The starting design was a 116-residue nanobody directed at a TNase-like domain-containing protein from Caudoviricetes sp. All structures and binding outcomes described here were computed, and none was measured.

Target sequence: MKLLLALLIFLPINSYSEEQIKILRIIDADTILVSAPFMPAPLKKQMPMRLSNVDTPNINRWANCGNEAILGEEAKKYVESLIKKSKKQQVKIVGYDKYGRWLGQIYLDGKSISDSLIEKKFARPYYGGKKQSWCNK

Starting nanobody: QVQLQESGGGLVQAGGSLRLSCVASGRIGSILTAVWFRQAPGKERKFVAAIQGGNIYYAESVKGRFTISRDNAKNTVHLQMNSLKPEDTAVYYCHSFFAGENRAYWGKGTQVTVSS

Modelled complex:
């Protein structure tokens, strides 16, 4: 009983192998909350990361129509399912956007989720400029 | 593999100046975050200064005396240290995060010794 408590207390909770960027939560299909545990105070350890070079439908009050909101929610659920099914998750940060968010890529078992989103028509390639509407039917 | 190497340390009298450099080698992108730490003998490693995106941070003990900067073209981070005091004596380490990476990297350290 006391020995079990001592073992639990002395087990390493922190591992330096966990000093890599991790996925915390999917905000929407192209915006992911990530953890960077190697950042010291006063730097932020959690940051939103925008998937580079894709545009996905917006969700909730940010959608321009009901169909966009539905597609956006479906795209988000698809990303969540891909992550749940994956064995190996890699995050690469490639830069900052003009709002100070990280720009990056996510690979699941070696495949880019941006490519998976585009293949499913949940995303379009995007390299800046005017975004194409998700509301045309 | 990314490797970081600090340079520019040495022995200096109080009130003097040193300029530290941290050079990254390997096939790397631009510097996204750069941090200087220092560690005095028998003490914990302590934060000194950082650049994260467009923001710059300093420990209170070095504000106004030290200046951090980066040169992405050369993959180099600098720490200009002015008005040095004996309590600035430590091994100084750089800690940097680069585009295309998923972890930060540590340098090997450079000794700074400030004599009275």
């Amino acid at each position: 009983m006391k020995l079990l408590l001592a073992l639990l207390i002395f087990l390493p909770i922190n591992s330096y192998s966990e000093e890599q960027i991790k996925i915390l939560r999917i905000i929407d299909a192209d915006t992911i909350l990530v953890s960077a545990p190697f950042m010291p105070a006063p730097l932020k350890k959690q940051m939103p990361m925008r998937l580079s070079n894709v545009d996905t439908p917006n969700i909730n009050r940010w959608a321009n129509c009901g169909n966009e909101a539905i597609l956006g929610e479906e795209a988000k659920k698809y990303v969540e399912s891909l992550i749940k099914k994956s064995k190996k998750q890699q995050v690469k940060i490639v830069g900052y956007d003009k709002y100070g968010r990280w720009l990056g890529q996510i690979y699941l078992d070696g495949k880019s989720i941006s490519d998976s989103l585009i293949e499913k028509k949940f995303a379009r390639p995007y390299y800046g400029g005017k975004k194409q509407s998700w509301c045309n039917k | 593999q990314v490797q970081l190497q600090e340079s520019g340390g040495g022995l200096v009298q109080a009130g003097g100046s040193l300029r530290l450099s941290c050079v990254a080698s390997g096939r790397i992108g631009s510097i996204l975050t750069a941090v200087w730490f220092r560690q005095a003998p028998g003490k914990e490693r302590k934060f000194v200064a950082a650049i994260q995106g467009g923001n710059i941070y300093y420990a209170e003990s070095v504000k106004g005396r030290f200046t951090i900067s980066r040169d992405n073209a050369k993959n180099t981070v600098h720490l200009q240290m002015n008005s040095l005091k004996p309590e600035d004596t430590a091994v100084y380490y750089c800690h940097s995060f680069f585009a295309g990476e998923n972890r930060a990297y540590w340098g090997k350290g450079t000794q700074v010794t400030v004599s009275s």

Residues are numbered sequentially along each chain, not by an antibody scheme. The nanobody sat across a target loop and the neighbouring strands. Its Thr33, Val35, Phe37, Phe47, Ala50, Gln52 and Tyr57 cradled the loop's Met39, Pro40, Pro42 and Leu43. Leu32 in CDR1 lay against target Ile93, Gly95 and Tyr96, and both it and Gly53 made backbone hydrogen bonds to Tyr96.

In CDR3, Phe97 reached among the target's Ile21, Phe38, Met39, Ile93 and Trp102, while His95 and Ala104 flanked Phe38 and Ala99 touched Val94. Gly100 and Asn102 paired backbone to backbone with target Ile93 and Ile21, respectively. This design served as the first lead.

The first candidate, A50N/G100A, underperformed the current lead in silico by a wide margin. It had no reliable docked arrangement, so only the old contacts offered clues. Ala50 in CDR2 had rested on target Leu43, where a larger, polar amide may have fitted badly. Gly100 had bonded to the backbone of target Ile93, and a methyl group could have restricted that turn of CDR3.

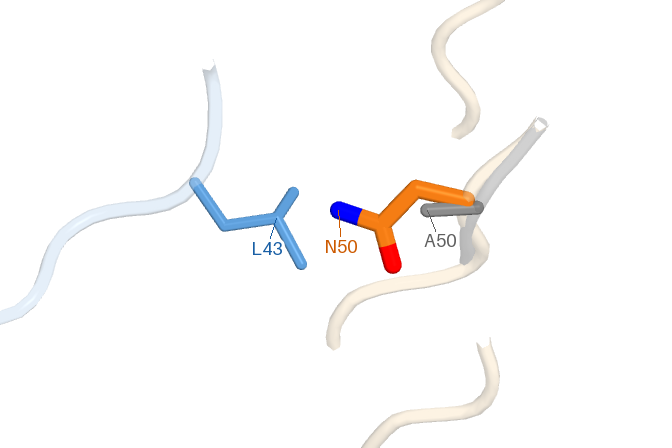
A50N is shown near target Leu43, with the candidate laid onto the earlier pose, the old side chain gray, the new one orange and the target blue. The close-ups each come from a single predicted structure, whose polar contacts are dashed; the text goes by what most predictions agree on, which may be fewer bonds.

With V35I/Q52R/G100M, predicted affinity was lower, and the nanobody shifted on the target. Ile35 still met target Pro40. Arg52 left target Leu43 for Met39 and Met47 and hydrogen-bonded to the Lys44 backbone, while Met100 kept the bond to Ile93 and added contact with Val94. However, the binder's Leu32, Ala50 and Tyr57 lost their packing on Tyr96, Leu43 and Pro42, respectively. The new contacts apparently did not repay the disturbance of the original fit.

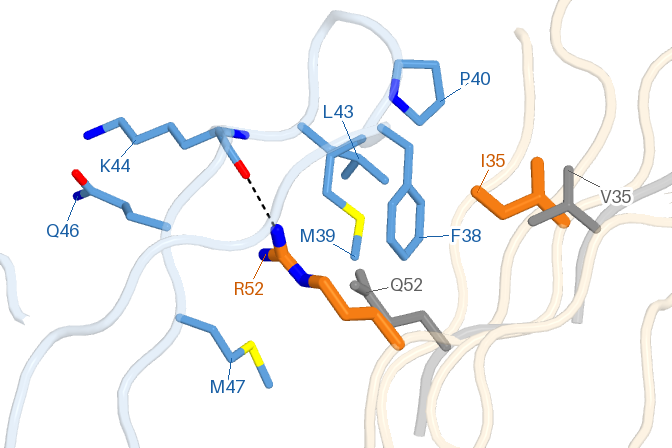
V35I and Q52R are shown with target Met39, Pro40, Leu43, Lys44 and Met47.

F97I/R103Y was predicted to destabilize the complex severely, and no trustworthy pose emerged. Phe97 had occupied the hydrophobic hollow between target Ile21, Phe38 and Ile93, whereas Arg103 had only grazed Glu19, Gln20 and Phe38. Isoleucine is hydrophobic too, but it is shorter and branches close to the backbone, so it may have filled the hollow poorly. The tyrosine could also have contributed.

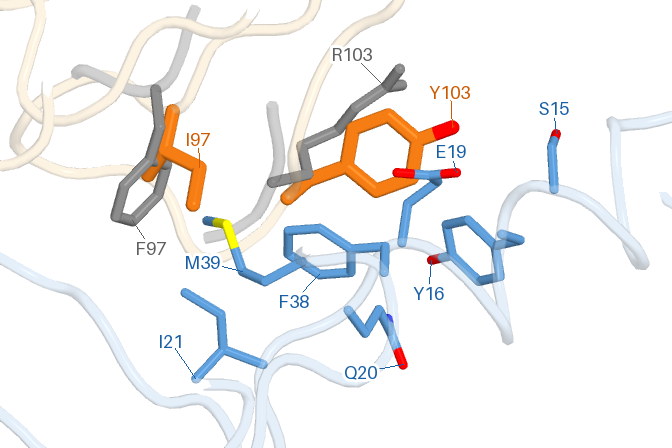
F97I and R103Y are shown with target Glu19, Gln20, Ile21, Phe38 and Met39.

The CDR3 pair F98E/N102M left predicted affinity about the same, and the lead was kept. Phe98 had only brushed target Ile93, and Glu98 made no lasting contact. Met102 spread over target Glu18, Ile21, Lys92 and Ile93, moving its backbone bond from Ile21 to Glu19. The nanobody shifted, bringing its Arg70 to target Tyr96 but separating Tyr57 from Pro42 and His95 from Phe38. Gains and losses seemed to cancel.

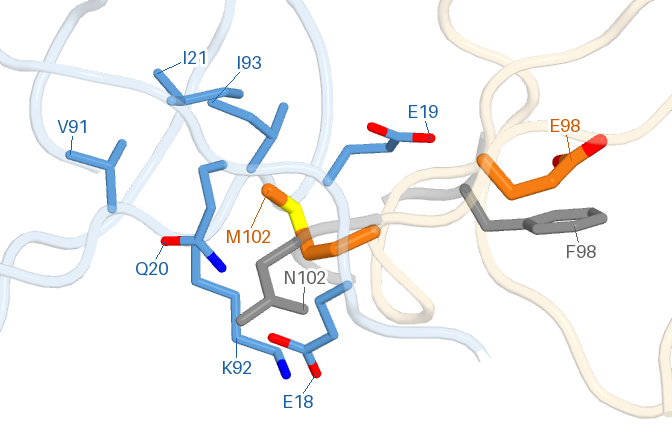
F98E and N102M are shown with target Glu18, Glu19, Ile21, Lys92 and Ile93.

Next came T33I/Y57W, which was predicted to be very harmful. Ile33 kept the contact with target Met39 and extended to Trp102, and Trp57 covered target Pro42 and Leu43 as the tyrosine had. Binder Phe97 lost touch with Met39, although His95 and Arg103 gained contacts with target Glu19. The larger residue at 33 may have crowded the centre of the interface, but the contacts did not readily explain so large a drop.

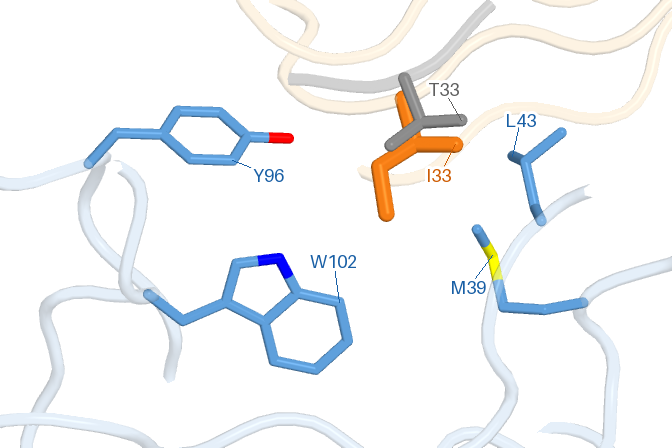
T33I is shown with target Met39, Leu43, Tyr96 and Trp102.

Predicted affinity was much lower for Q52Y/N102D, which could not be placed on the target with confidence. Gln52 had lain against target Leu43, and a rigid ring may have been hard to accommodate there. Asn102 had touched target Gln20 and bonded to the Ile21 backbone. Aspartate has nearly the same shape, but it brought a negative charge toward a stretch that already carried the target's Glu18 and Glu19.

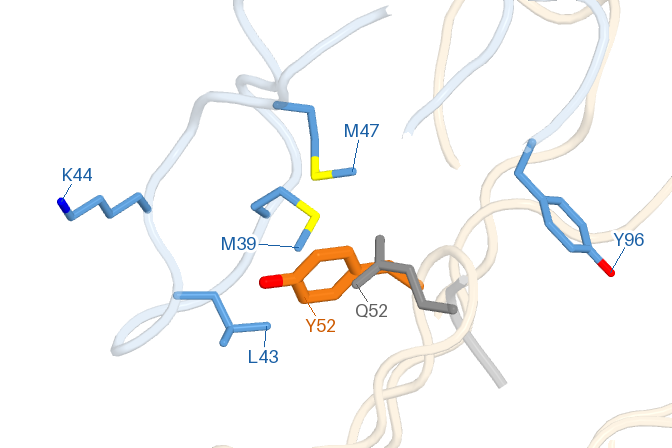
Q52Y is shown with target Met39, Leu43, Lys44, Met47 and Tyr96.

L32R/Y57V/N102L also fell far short in silico, with no dependable model of the complex. Arginine put a charge where Leu32 had covered target Ile93, Gly95 and Tyr96, and burying a charge without a partner is usually costly. Valine probably lacked the reach of Tyr57 toward target Pro42 and Leu43, and Leu102 replaced the polar group beside target Gln20. The three effects could not be separated.

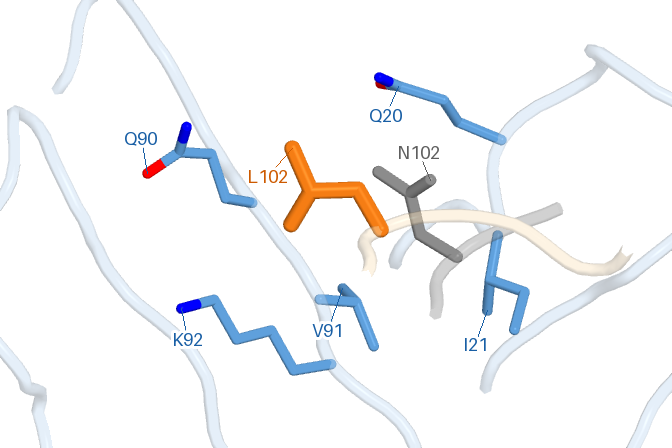
N102L is shown with target Gln20, Ile21, Gln90, Val91 and Lys92.

G100Y/E101Y/R103K underperformed the current lead in silico. Neither tyrosine settled on the target, the backbone bond from position 100 to target Ile93 disappeared, and Lys103 only skimmed Glu19. As the nanobody moved, it gained contacts with target Met47 and Tyr96, but its Asn102, His95 and Tyr57 lost their links to Ile21, Phe38 and Pro42. The added bulk seemed to cost CDR3 its backbone pairing without supplying useful packing.

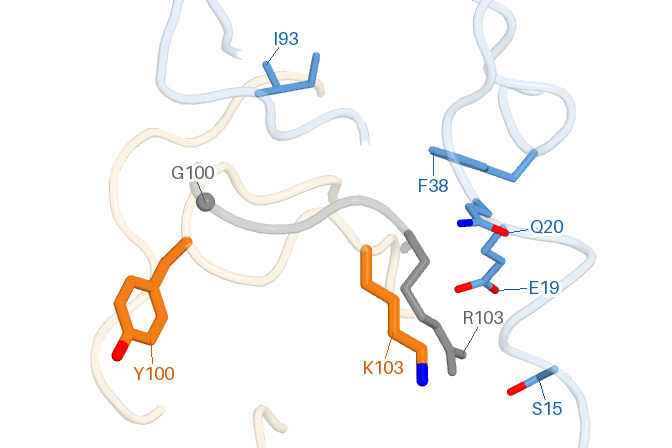
G100Y and R103K are shown with target Glu19, Gln20, Phe38 and Ile93.

For F97I/E101D, the prediction was a sharply destabilized complex, again without a credible pose. Glu101 had made only glancing contact with target Val91, Lys92 and Ile93, and aspartate preserved its charge. Ile97 had now failed with two different partners, strengthening the suspicion that it suited the hollow poorly, though it was never tried alone.

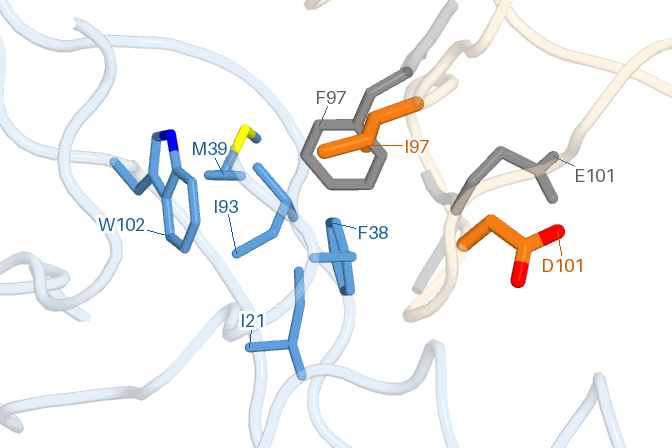
F97I and E101D are shown with target Ile21, Phe38, Met39, Ile93 and Trp102.

The candidate L32R/T33Y/G100Y was predicted to be strongly harmful, and its position on the target remained uncertain. It again put a charge in place of the leucine facing target Ile93 and Tyr96. It also set large rings where small Thr33 had met target Met39 and where Gly100 had paired with Ile93. Charge, crowding or both could have been responsible.

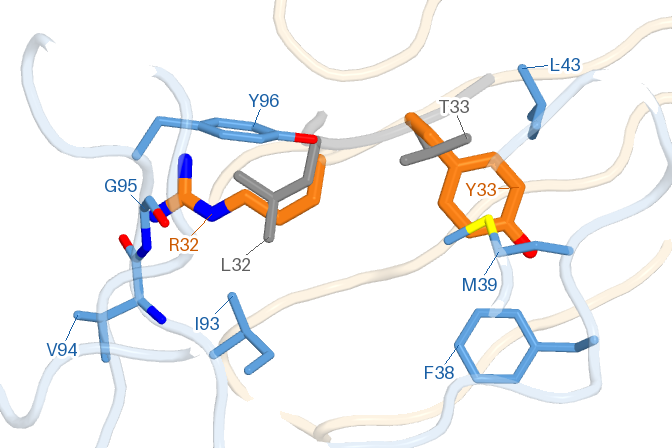
L32R and T33Y are shown near target Met39, Ile93, Gly95 and Tyr96, with the candidate laid onto the earlier pose.

F97W/N102T outperformed the current lead in silico and replaced it. Trp97 touched the same target residues as the phenylalanine had: Ile21, Phe38, Met39, Ile93 and Trp102. Thr102 gave up Gln20 and the backbone bond to Ile21, and lay against target Gln90 instead. The broader ring may have filled the hollow more fully, or the small, neutral threonine may have suited the strand side of the site. Both mutations were carried forward.

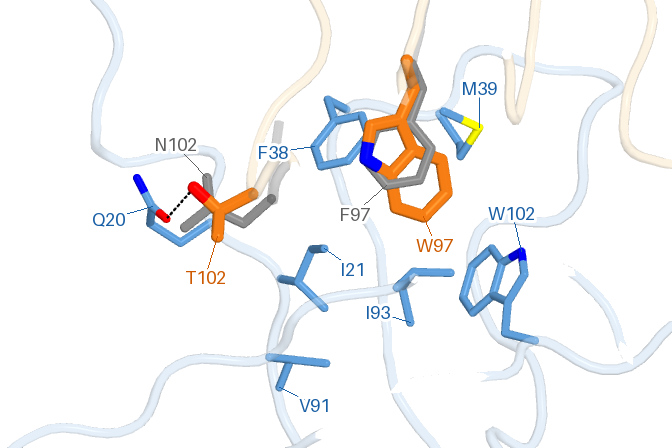
F97W and N102T are shown with target Gln20, Ile21, Phe38, Met39, Ile93 and Trp102, with the earlier binder laid onto the candidate's pose.

Built on that design, L32F/T33V/W97M was predicted to stabilize the complex and became the current lead. Phe32 retained the leucine's contacts, including the backbone bond to target Tyr96, and also reached target Trp102. Val33 stayed on target Met39, exchanging a hydroxyl for a methyl group at much the same size. Met97 held target Ile21, Phe38 and Ile93 but released Met39 and Trp102.

Positions 32 and 97 thus appeared to share the hydrophobic surface, one growing as the other shrank. An aromatic ring was evidently not essential at 97, and the long, flexible methionine may have reached where isoleucine could not. Elsewhere, binder His95 gained a hydrogen bond to target Glu19, Glu101 paired with the Ile93 backbone and Thr102 met Val91, while a bond from Gln52 to the Lys44 backbone was lost.

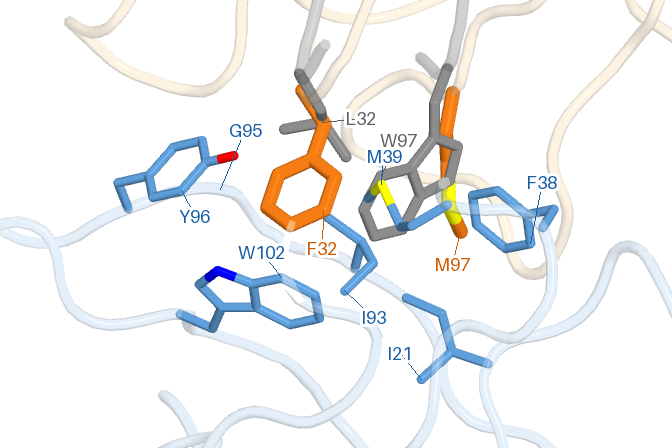
L32F and W97M are shown with target Ile21, Phe38, Ile93, Tyr96 and Trp102.

Predicted affinity was higher with A34S/E101M, so both mutations joined the lead. Position 34 in CDR1 had no regular target contact before or after, and Met101 made the same backbone bond to target Ile93 as the glutamate had. Binder Gln52 regained its bond to the Lys44 backbone. Removing a charge near the hydrophobic strand might have helped, but the contacts said little about the cause.

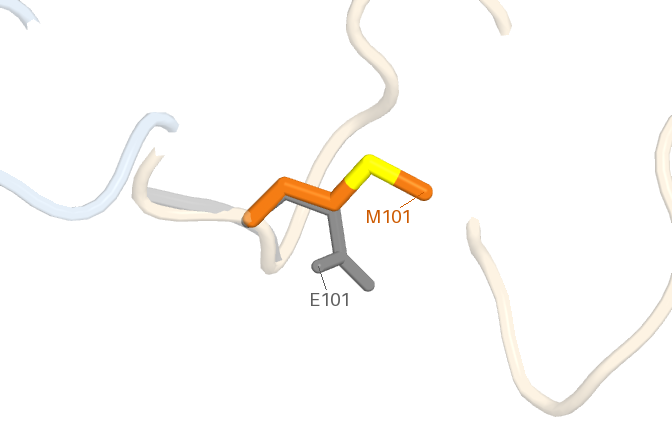
E101M is shown, with no target residue close enough to be drawn.

I28V/G54R was predicted to be harmless but no more than that, and it was not adopted. Position 28 in CDR1 and position 54 in CDR2 stayed clear of the target with either residue, which probably explained the lack of effect.

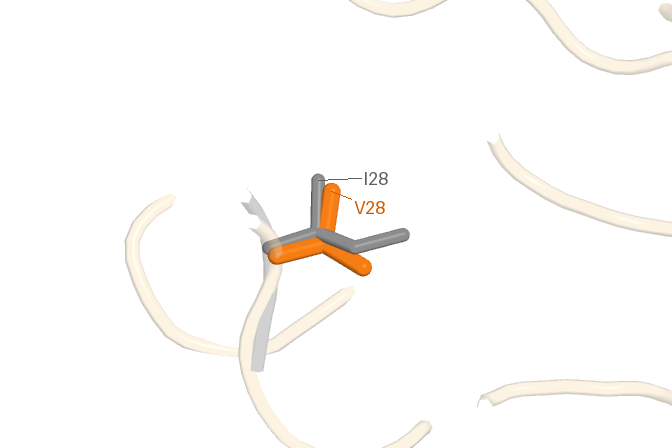
I28V is shown, with no target residue near enough to appear.

G54R/I56T performed about as well as the current lead in silico, and the lead stood. Neither CDR2 position engaged the target before or after. The bond from binder Gln52 to the backbone of target Lys44 disappeared at no evident cost, suggesting that it mattered little.

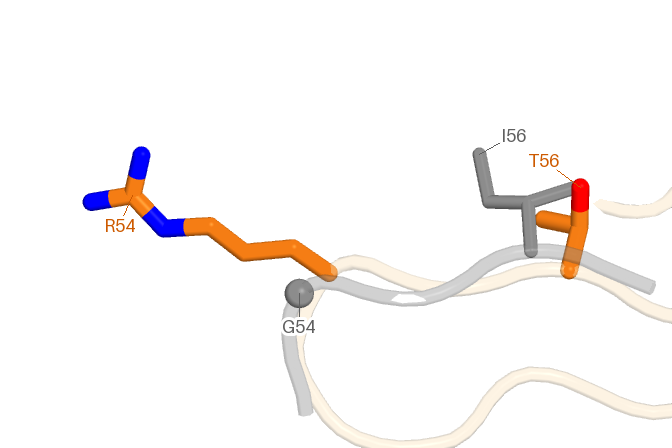
G54R and I56T are shown, with no target residue within drawing range.

V33I/H95W was predicted to destabilize the complex greatly. Ile33 again stretched from target Met39 to Trp102. Trp95 packed against target Phe38, Met39 and Pro40 but lacked the histidine's hydrogen bond to Glu19. Binder Phe47, Gln52 and Thr102 lost their contacts with target Leu43, Lys44 and Val91, as if the added bulk had wedged the surfaces apart. Both candidates containing Ile33 had fared badly, although neither isolated it.

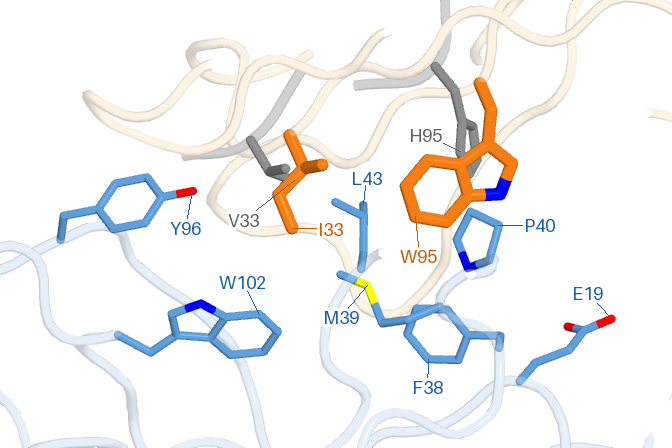
V33I and H95W are shown with target Glu19, Phe38, Met39, Pro40 and Trp102.

F32L/T102D heavily underperformed the current lead in silico. Leu32 kept target Ile93 and Tyr96 but no longer covered Gly95 or Trp102. Binder Met97 picked up Trp102 and lost Phe38, and Phe47 came away from target Leu43. Asp102 left target Val91 and Lys92 and hydrogen-bonded to Gln90 and the Ile21 backbone. Those bonds apparently could not offset the thinner hydrophobic packing, the cost of desolvating a carboxylate, or both.

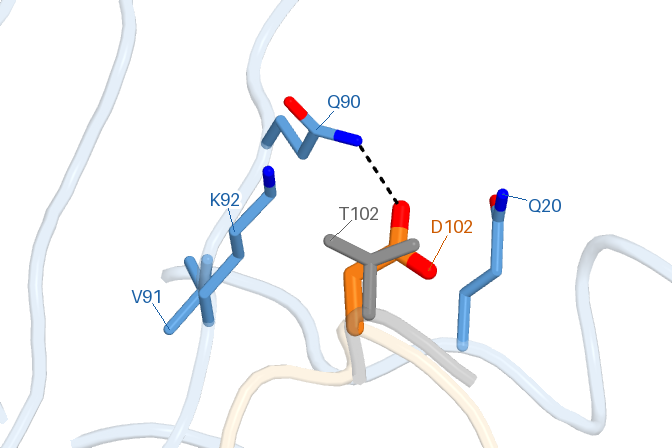
T102D is shown with target Gln20, Gln90, Val91 and Lys92.

The best design was therefore the lead produced by A34S/E101M, which differed from the start by L32F/T33V/A34S/F97M/E101M/N102T. Its predicted affinity was much higher than that of the starting nanobody, and its interface was modelled with confidence.

Final nanobody: QVQLQESGGGLVQAGGSLRLSCVASGRIGSIFVSVWFRQAPGKERKFVAAIQGGNIYYAESVKGRFTISRDNAKNTVHLQMNSLKPEDTAVYYCHSMFAGMTRAYWGKGTQVTVSS

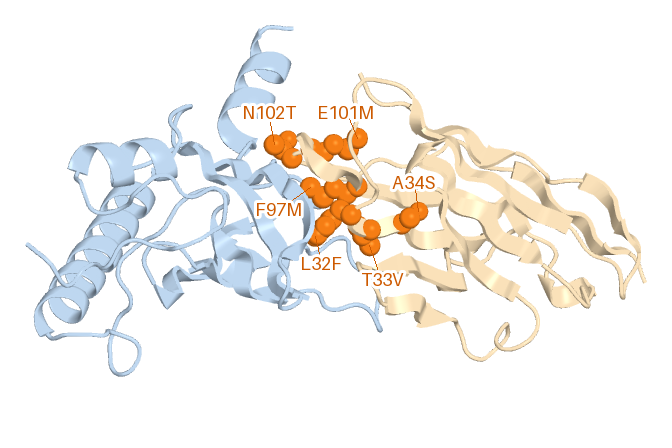
The whole final complex is shown with the target pale blue, the binder pale orange and the side chains that differ from the start as orange spheres.

Overall, the predictions favored a well-fitted hydrophobic centre over target Ile21, Phe38, Met39, Ile93, Tyr96 and Trp102. The best combination was an aromatic Phe32, a compact Val33 and a long, nonpolar Met97, with phenylalanine or tryptophan also workable at 97 alongside Leu32. Around that centre, they favored keeping binder Val35, Phe37, Phe47, Ala50, Gln52 and Tyr57 against the target's Pro40 to Leu43 loop.

In CDR3, the favored pattern was Gly100 and Met101 pairing with the backbone of target Ile93, a small, neutral Thr102 against Val91 and Lys92, and His95 bonding to Glu19. Binder positions 28, 54 and 56 appeared tolerant. The predictions argued against arginine at 32, anything larger than valine at 33, tryptophan at 95, isoleucine at 97, replacing Gly100, and aspartate at 102. Because every candidate combined mutations, each of these preferences remained an inference.